The target was a polymerase beta nucleotidyltransferase domain-containing protein from Butyrivibrio, and the sequence used may be a single domain of it. The binding site spanned helices, strands and loops, and mixed hydrophobic side chains with polar and charged ones.

Target sequence: MMIATKYSIKEIKDMVRSLVEKYSADGAVIFGSYARGDATEDSDIDVMIIGGQYFDPTDVFCIADELYDISGKQVDVYEEREIDRNSEFFRNILKDGVKV

The binder was an antibody Fv, which began as: VH: QVQLQQSGAELMKPGASVKISCKATGYTVTSYQMEWVKQRPGHGLEWIGEILPYSGRTHYNEKFKGKATFTADKSSNTAYMQLSSLTSEDSAVYYCARGGFSLFSGIAYWGQGTSVTVSS VL: DIKMTQSPSSMYASLGERVTITCKASQDIFNLLNWFQQKPGKSPKTLIYRASNLADGVPSRFSGSGSGQDYSLTISSLEYEDMGIYYCLQNLQYPLTFGSGTKLEIK

In silico complex, binder last:
């Protein structure tokens, strides 16, 4: 169920941090409208996982499901190794991203 | 401790192929990208490319496309680079190197190097 | 391709001197820059990641600074063991590219 709610960046960080710890990832970066500070009640949550040694990359699907369950928001979750380094998408994450 | 142990020096004839191994200890080879780097005297360091062994995805420096091929074997915890159609320009020390805990950390650990000499 | 222009190509310095080595990238690399040290006959060793973060086990006399296109590695007080060749690397985009190296010798 999607909720028309605008979270603070701190609330998003707290939700994501709990999942980073649960799935043994090394960290995460929030990007998109929440990171830029222009999120609305309809905004998606966009997260890049920094997986590391103990992280199973297929767990991004589980993280996405749980983050949806917690937040009620549409979510996009990527693991950093999936992202094309030469893309504008990656540059935007570097420019706008907020470390969790 | 993370360690990358490379195969020994190779003396090769022009036109041959060579396969350099890079055995990882202290971590699982599929967990991080593996970088391959060439060093010739007077030419500094040159990035050949990388493999993410979990998915097998590779990225090559265009200069080495068709020259270098990367593979990895999860069961032996070993990454490989094959160099084909060897010429004297391929005489160099070749390094495998593991990335850091994230792409933002770049290269963290280096193998000891493998010397390849291509006879004239 | 992002070109990394490293300077100087070589230098002599005295023990205890402050040493600075620079790299200039041909475009903004968002602090995605490594510094490496290579001693004769050895493989490179990572000193700095993300422009300014010391790798584990690296002495605090090493520091990195810079942003955008302009980056520096500084040794605050040169020690004998610091002789070698220093390289920068941009890791923003493919192909990853190194600076040409700086050979540091003690006079």
């Amino acid at each position: 169920m999607m909720i028309a709610t605008k979270y603070s960046i701190k609330e998003i960080k707290d939700m994501v941090r709990s999942l980073v710890e649960k799935y043994s990832a090394d960290g995460a970066v929030i990007f998109g409208s929440y990171a830029r500070g222009d999120a609305t009640e309809d905004s998606d949550i966009d997260v890049m996982i920094i997986g590391g040694q103990y992280f199973d990359p297929t767990d991004v699907f589980c993280i996405a499901d749980e983050l949806y369950d917690i937040s009620g928001k549409q979510v996009d979750v990527y693991e950093e190794r999936e992202i094309d380094r030469n893309s504008e998408f990656f540059r935007n994450i570097l420019k706008d991203g907020v470390k969790v | 401790q993370v360690q990358l142990q490379q195969s020994g020096a190779e003396l090769m004839k022009p036109g041959a192929s060579v396969k350099i191994s890079c055995k990882a200890t202290g971590y699982t080879v599929t967990s991080y990208q593996m970088e391959w780097v060439k060093q010739r005297p007077g030419h500094g360091l040159e990035w050949i490319g990388e493999i993410l062994p979990y998915s097998g995805r590779t990225h090559y420096n265009e200069k080495f496309k068709g020259k270098a091929t990367f593979t990895a074997d999860k069961s032996s915890n070993t990454a490989y680079m094959q160099l084909s159609s060897l010429t004297s320009e391929d005489s160099a020390v070749y390094y495998c190197a593991r990335g850091g805990f994230s792409l933002f950390s770049g290269i963290a650990y280096w193998g000891q190097g493998t010397s390849v000499t291509v006879s004239s | 391709d992002i070109k990394m222009t490293q300077s100087p190509s070589s230098m002599y310095a005295s023990l205890g001197e402050r040493v600075t080595i620079t790299c200039k990238a041909s475009q903004d690399i968002f602090n995605l820059l490594n510094w490496f040290q290579q001693k004769p006959g050895k493989s490179p060793k990572t000193l700095i990641y993300r422009a300014s973060n010391l790798a584990d086990g690296v002495p605090s006399r090493f520091s990195g600074s810079g942003s955008g296109q302009d980056y520096s590695l500084t040794i605050s007080s040169l020690e004998y063991e610091d002789m070698g060749i220093y390289y920068c690397l941009q890791n923003l985009q493919y192909p990853l590219t190194f600076g040409s190296g700086t050979k540091l010798e003690i006079k």

Residues are numbered sequentially along each chain, and binder residues are marked heavy or light. All structures were computed predictions, and all outcomes came from scoring their interfaces, with nothing measured. A script chose the changes, and each mutant was compared with the parent sequence, meaning the best design up to that point.

In the starting model, heavy Leu103 and Phe104 of CDR-H3 lay against target Glu80 and Arg85 and a hydrophobic patch of Met48, Phe90 and Leu94. Light CDR-L1 also covered target Leu94, while CDR-L3 ran along target Arg85 and Asn86. Heavy CDR-H1 and CDR-H2 met target Gly52, Gln53, Pro57 and Arg81.

## Heavy Leu103Met

Heavy Leu103Met scored about level with the parent sequence. Like leucine, methionine made a backbone hydrogen bond to target Glu80 and rested against Glu80 and Arg85. It also reached target Phe90, as did light Leu92, but the added contact brought no predicted benefit, and leucine stayed.

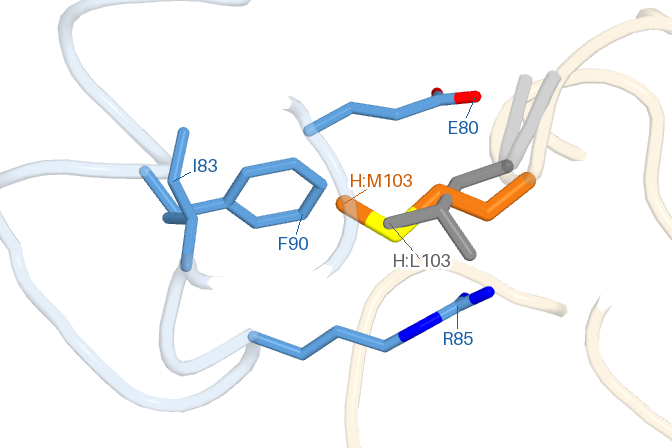
Heavy Leu103Met near target Glu80, Ile83, Arg85 and Phe90, with the old side chain in gray, the new one in orange and target residues in blue. Only one of the repeated predictions is pictured each time, with dashes for its possible hydrogen bonds; some don't hold up in repeat predictions, and the text doesn't count them.

## Light Leu92Ile

With light Leu92Ile, predicted affinity was essentially unchanged. This CDR-L3 leucine had only grazed target Arg85, Phe90 and Leu94. Isoleucine settled against Leu94, while heavy Leu103 lost its side-chain contact with target Glu80. The two effects may have cancelled, and the change was not kept.

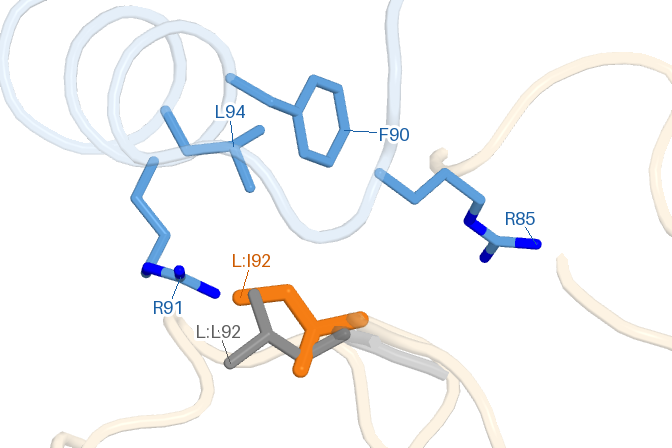
Light Leu92Ile beside target Arg85, Phe90, Arg91 and Leu94.

## Light Tyr94Glu

Light Tyr94Glu was predicted to bind worse. The tyrosine had lain against target Arg85 and Asn86, with a backbone hydrogen bond to Asn86, and the mutant could not be placed reliably on the target. An acid near an arginine might look attractive, but it probably could not replace the broad surface of a ring.

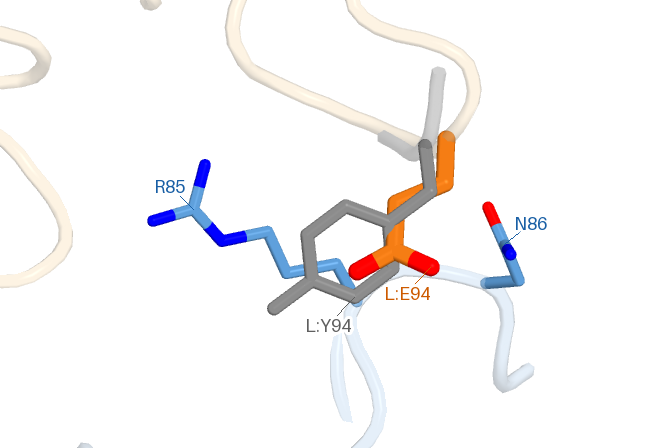
Light Tyr94Glu with target Arg85 and Asn86.

## Heavy Ser31His

Heavy Ser31His scored below the parent sequence. In CDR-H1, serine had made a backbone hydrogen bond to target Arg81. Histidine lost it and leaned on target Gln53, while light Phe30 gained contact with target Arg91. The bulkier side chain may have fitted this edge of the site less well.

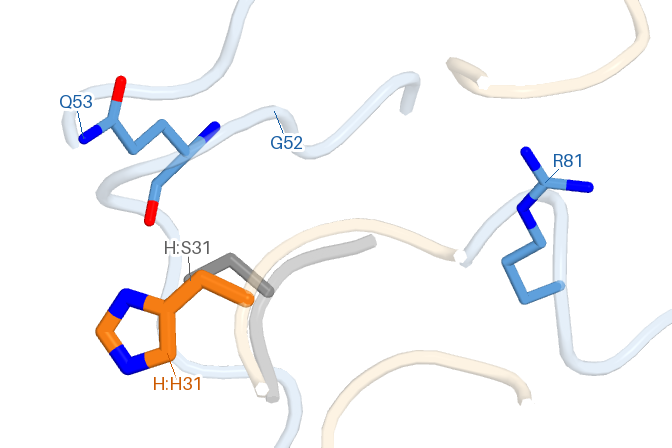
Heavy Ser31His near target Gly52, Gln53 and Arg81.

## Heavy Tyr32Lys

The heavy Tyr32Lys change was computed to be unfavorable. Tyrosine had covered target Gly52 and Gln53 and hydrogen-bonded to the Gln53 backbone. With lysine, the binding mode became uncertain. A charge may be poorly accommodated against this uncharged stretch of loop.

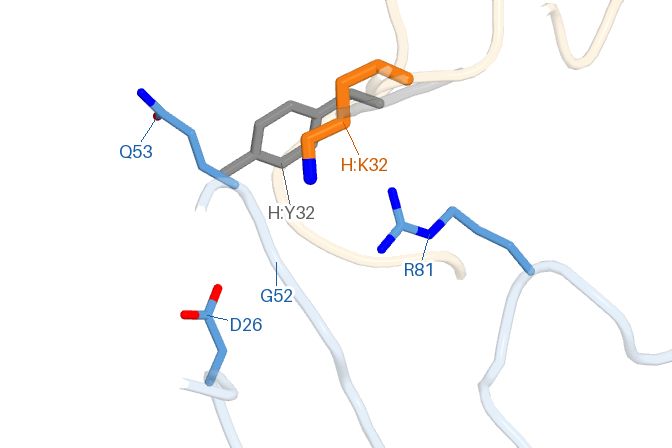
Heavy Tyr32Lys among target Asp26, Gly52, Gln53 and Arg81.

## Heavy Arg57His with light Leu92Ile, Tyr94Leu and Leu96Met

A mutant combining heavy Arg57His with light Leu92Ile, Tyr94Leu and Leu96Met was predicted to bind far worse. It gave no dependable model of the complex. Of the replaced residues, only light Tyr94 had made substantial contact, at target Arg85 and Asn86, and Leu92Ile alone had been neutral. Loss of the ring was therefore a plausible cause, though it was not isolated.

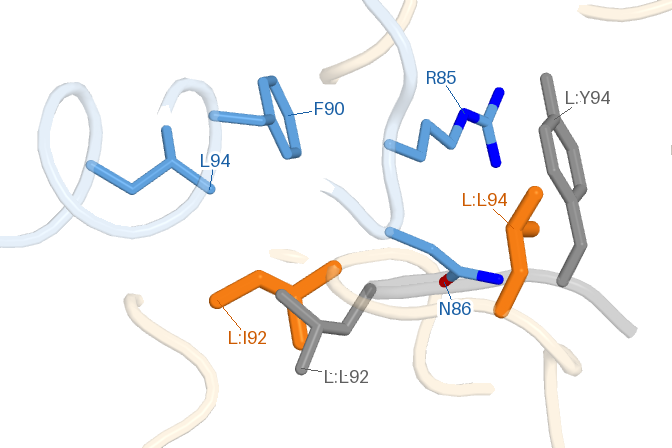
Light Tyr94Leu and Leu92Ile with target Arg85, Asn86, Phe90 and Leu94.

## Heavy Tyr27Phe, Tyr32Asn and Leu103Ala with light Arg50Ile

Heavy Tyr27Phe, Tyr32Asn and Leu103Ala, together with light Arg50Ile, left predicted affinity about where it was. Heavy positions 27 and 32 lost touch with the target's Gln53 loop, and heavy Ala103 only brushed target Glu80 and Arg85. However, light Ile50 removed a positive charge close to target Lys99, and heavy Pro53 gained contact with target Arg81. Relief of repulsion may have offset the losses. The changes were not kept, but they showed that heavy Tyr32 was replaceable in this setting.

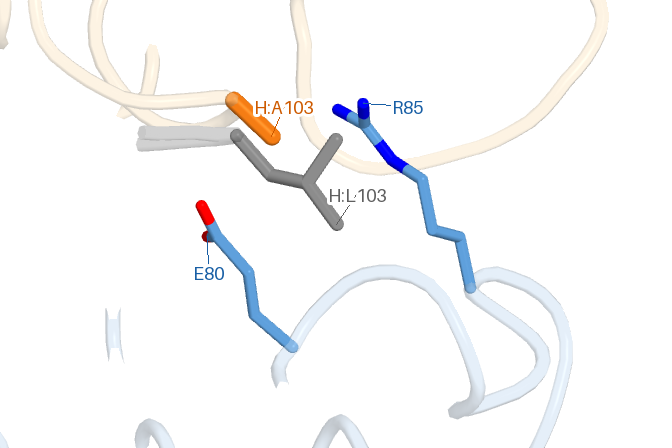
Heavy Leu103Ala beside target Glu80 and Arg85.

## Light Leu92Gln

Light Leu92Gln was predicted to bind better and became the parent sequence. Where leucine had made only glancing contacts, glutamine lay against target Leu94 and hydrogen-bonded to target Arg91. Elsewhere, heavy Phe101 gained contact with target Gly52 and Gln53, and heavy Tyr32 lost its hydrogen bond. Isoleucine had also reached Leu94 without benefit, which suggested that the polar amide made the difference.

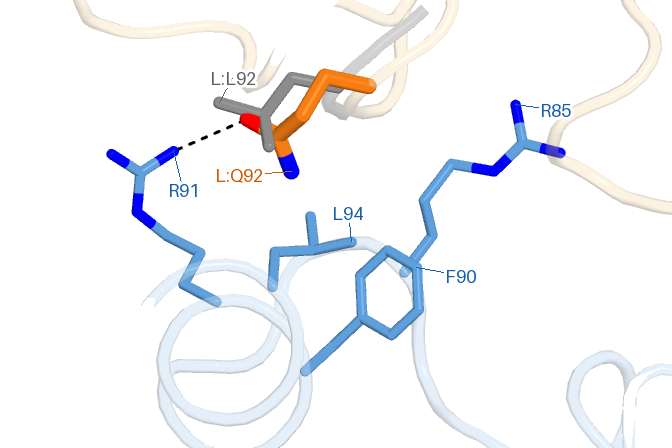
Light Leu92Gln with target Arg85, Phe90, Arg91 and Leu94.

## Heavy Phe101Leu, Leu103Phe and Phe104Leu with light Tyr94Gln

Predicted affinity was lower for heavy Phe101Leu, Leu103Phe and Phe104Leu combined with light Tyr94Gln. Heavy Phe104 had reached target Met48, Ile50, Glu80 and Leu94, whereas leucine met only Phe90. Heavy Leu101 drew back from target Gly52 and Gln53, and light Gln94 kept its backbone bond to target Asn86 but no longer lay against it. Heavy Phe103 added contact with target Arg81, and heavy Glu50 formed a salt bridge with target Arg85. These gains apparently did not make up for the lost aromatic contacts, though no single change could be blamed.

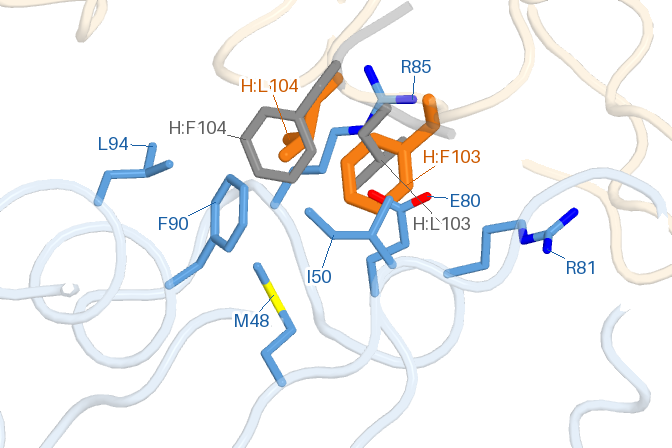
Heavy Leu103Phe and Phe104Leu among target Met48, Ile50, Glu80, Arg81, Arg85, Phe90 and Leu94.

## Heavy Gln33Glu and Ser102Asp with light Tyr94His and Leu96Phe

The mutant carrying heavy Gln33Glu and Ser102Asp and light Tyr94His and Leu96Phe scored above the parent sequence, and all four changes were carried forward. Light His94 kept a ring against target Arg85 and the backbone bond to Asn86. Light Phe96 pressed against Arg85, which leucine had hardly reached. Heavy Glu33 was only marginally in contact with target Arg81, as was heavy Asp102 with target Ile50 and Glu80.

Heavy Leu103 gained a backbone hydrogen bond to target Arg85, heavy Ser31 met target Gln53, and light Leu32 met target Phe90. Meanwhile, heavy Phe101 left the Gln53 loop and heavy Phe104 left target Ile50. Closer enclosure of Arg85 was a reasonable explanation, but the credit belonged to the set.

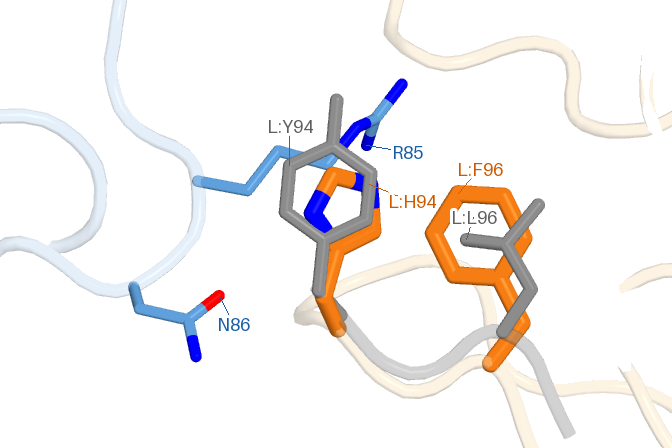
Light Tyr94His and Leu96Phe with target Arg85 and Asn86.

## Heavy Leu103Val

Heavy Leu103Val was computed to be favorable and was adopted into the parent sequence. Valine kept the backbone hydrogen bonds to target Glu80 and Arg85 and the contacts with Glu80 and Phe90, while its side chain met Arg81 in place of Arg85. Heavy Glu33 now formed a salt bridge with target Arg81, and heavy Tyr54 gained contact with target Pro57. The shorter, branched side chain may have let neighboring loops settle closer, consistent with the earlier lack of benefit from a longer one.

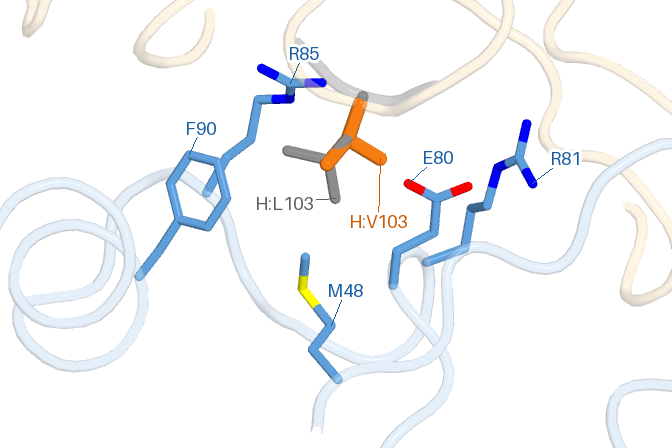
Heavy Leu103Val near target Met48, Glu80, Arg81, Arg85 and Phe90.

## Heavy Ser31Gln and Phe101Trp with light Gln93Leu and Phe96Glu

Heavy Ser31Gln and Phe101Trp with light Gln93Leu and Phe96Glu scored far below the parent sequence. Light Glu96 made no lasting contact where phenylalanine had lain against target Arg85, and heavy Gln31 had a looser hold on target Gln53 than serine. Light Leu93 still met target Asn86, and heavy position 101 remained peripheral. Replacing a ring beside Arg85 with an acid may again have been costly, although the other changes could have contributed.

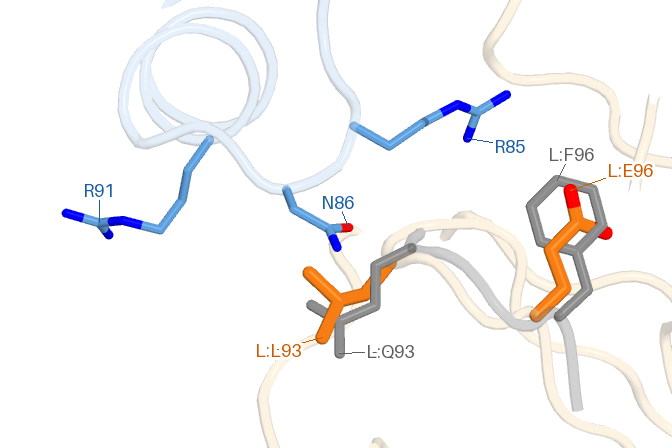
Light Gln93Leu and Phe96Glu with target Arg85, Asn86 and Arg91.

## Heavy Thr28Ala, Pro53Thr and Tyr54Glu with light Gln92Asp

Predicted affinity was much lower with heavy Thr28Ala, Pro53Thr and Tyr54Glu plus light Gln92Asp. The mutant's position on the target was unresolved, leaving only the old contacts as a guide. Heavy Tyr54 had hydrogen-bonded to the backbone of target Gly52, Gln53 and Phe55 and rested on Pro57. Heavy Pro53 had met target Arg81, while heavy Thr28 was peripheral. Light Gln92, by now bonded to the target Arg85 backbone, had also covered target Leu94. Shorter, acidic side chains probably could not reproduce the contacts of the tyrosine and glutamine, but the effects were not separated.

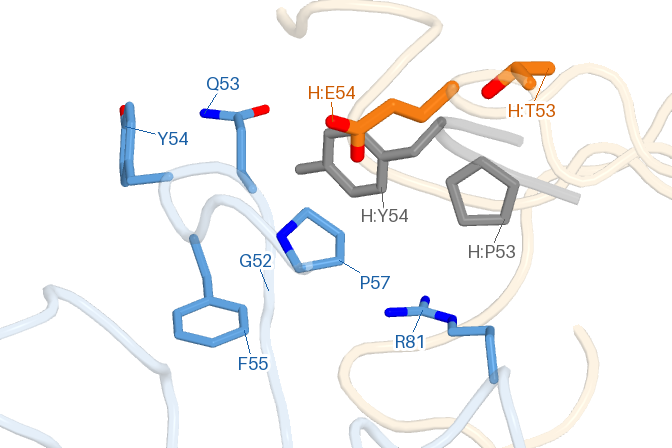
Heavy Tyr54Glu and Pro53Thr, laid onto the parent's pose, with target Gly52, Gln53, Tyr54, Phe55, Pro57 and Arg81.

## Heavy Tyr27Glu, Ser31Asn and Phe104Asn with light Phe30Gln

Together, heavy Tyr27Glu, Ser31Asn and Phe104Asn and light Phe30Gln were computed to be strongly unfavorable. No trustworthy binding mode emerged. Heavy Phe104 had occupied the patch of target Val29, Met48, Phe90 and Leu94, and light Phe30 had covered target Arg91, Leu94 and Lys95. Polar amides likely suited these largely nonpolar contacts poorly. The changes at heavy 27 and 31, both near target Gln53, may have added to the loss.

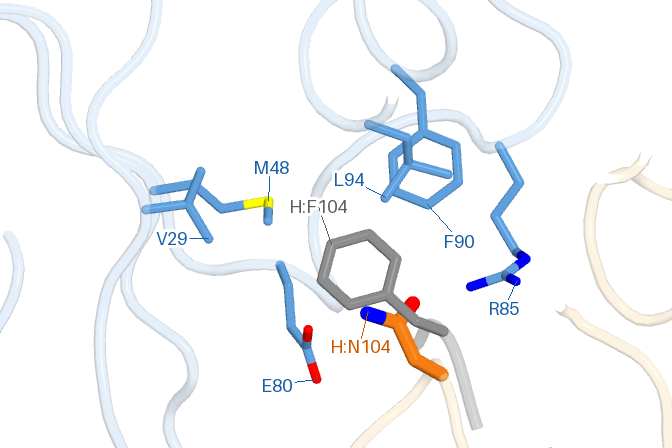
Heavy Phe104Asn among target Val29, Met48, Glu80, Arg85, Phe90 and Leu94.

## Heavy Tyr32Asp

Heavy Tyr32Asp was predicted to bind much worse. Tyrosine had rested against target Gln53, and with aspartate the complex could not be modelled with confidence. Lysine had also been unfavorable here, whereas neutral asparagine was tolerated alongside other changes. This suggested that the position disfavored charge of either sign.

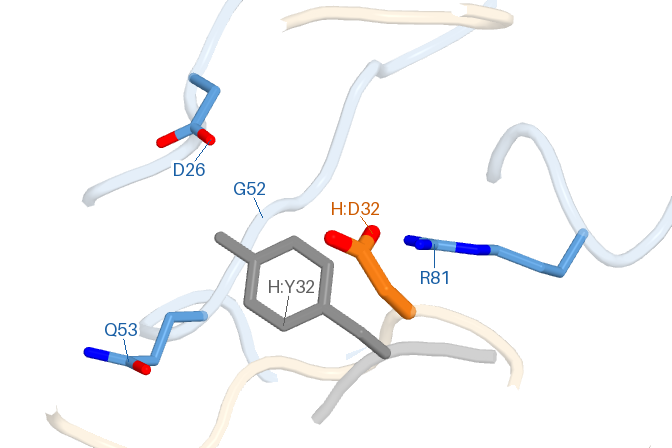
Heavy Tyr32Asp, laid onto the parent's pose, near target Asp26, Gly52, Gln53 and Arg81.

## The final design and what the predictions favored

The best design carried heavy Gln33Glu, Ser102Asp and Leu103Val and light Leu92Gln, Tyr94His and Leu96Phe. It was predicted to bind far better than the starting design, with a confidently modelled interface.

Final sequence: VH: QVQLQQSGAELMKPGASVKISCKATGYTVTSYEMEWVKQRPGHGLEWIGEILPYSGRTHYNEKFKGKATFTADKSSNTAYMQLSSLTSEDSAVYYCARGGFDVFSGIAYWGQGTSVTVSS VL: DIKMTQSPSSMYASLGERVTITCKASQDIFNLLNWFQQKPGKSPKTLIYRASNLADGVPSRFSGSGSGQDYSLTISSLEYEDMGIYYCLQNQQHPFTFGSGTKLEIK

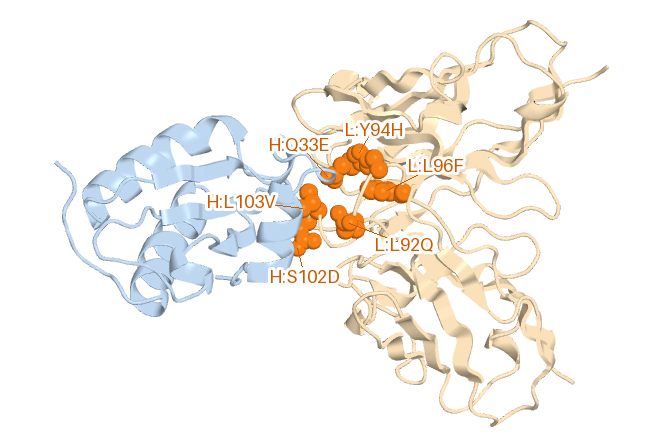
The whole final complex, with the target in pale blue, the binder in pale orange and side chains that differ from the start as orange spheres.

The predictions favored aromatic cover for the target's hydrophobic surface, with heavy Phe104 on Val29, Met48, Phe90 and Leu94 and light Phe30 on Leu94 and its neighbors. Around target Arg85 they favored rings at light 94 and 96, along with backbone hydrogen bonds from CDR-H3 and CDR-L3. At the other side of the site, heavy Glu33 paired with target Arg81, and heavy Tyr54 bonded to the target loop from Gly52 to Phe55. Much of this rested on contacts and combined changes.

The clearest single-change preferences were for a compact, branched valine at heavy 103 and a glutamine at light 92, able both to hydrogen-bond and to cover target Leu94. The predictions argued against charge at heavy 32, a bulky histidine at heavy 31 and acids in place of the rings beside target Arg85. Less directly, they also argued against smaller or polar replacements for heavy Phe104, heavy Tyr54 and light Phe30.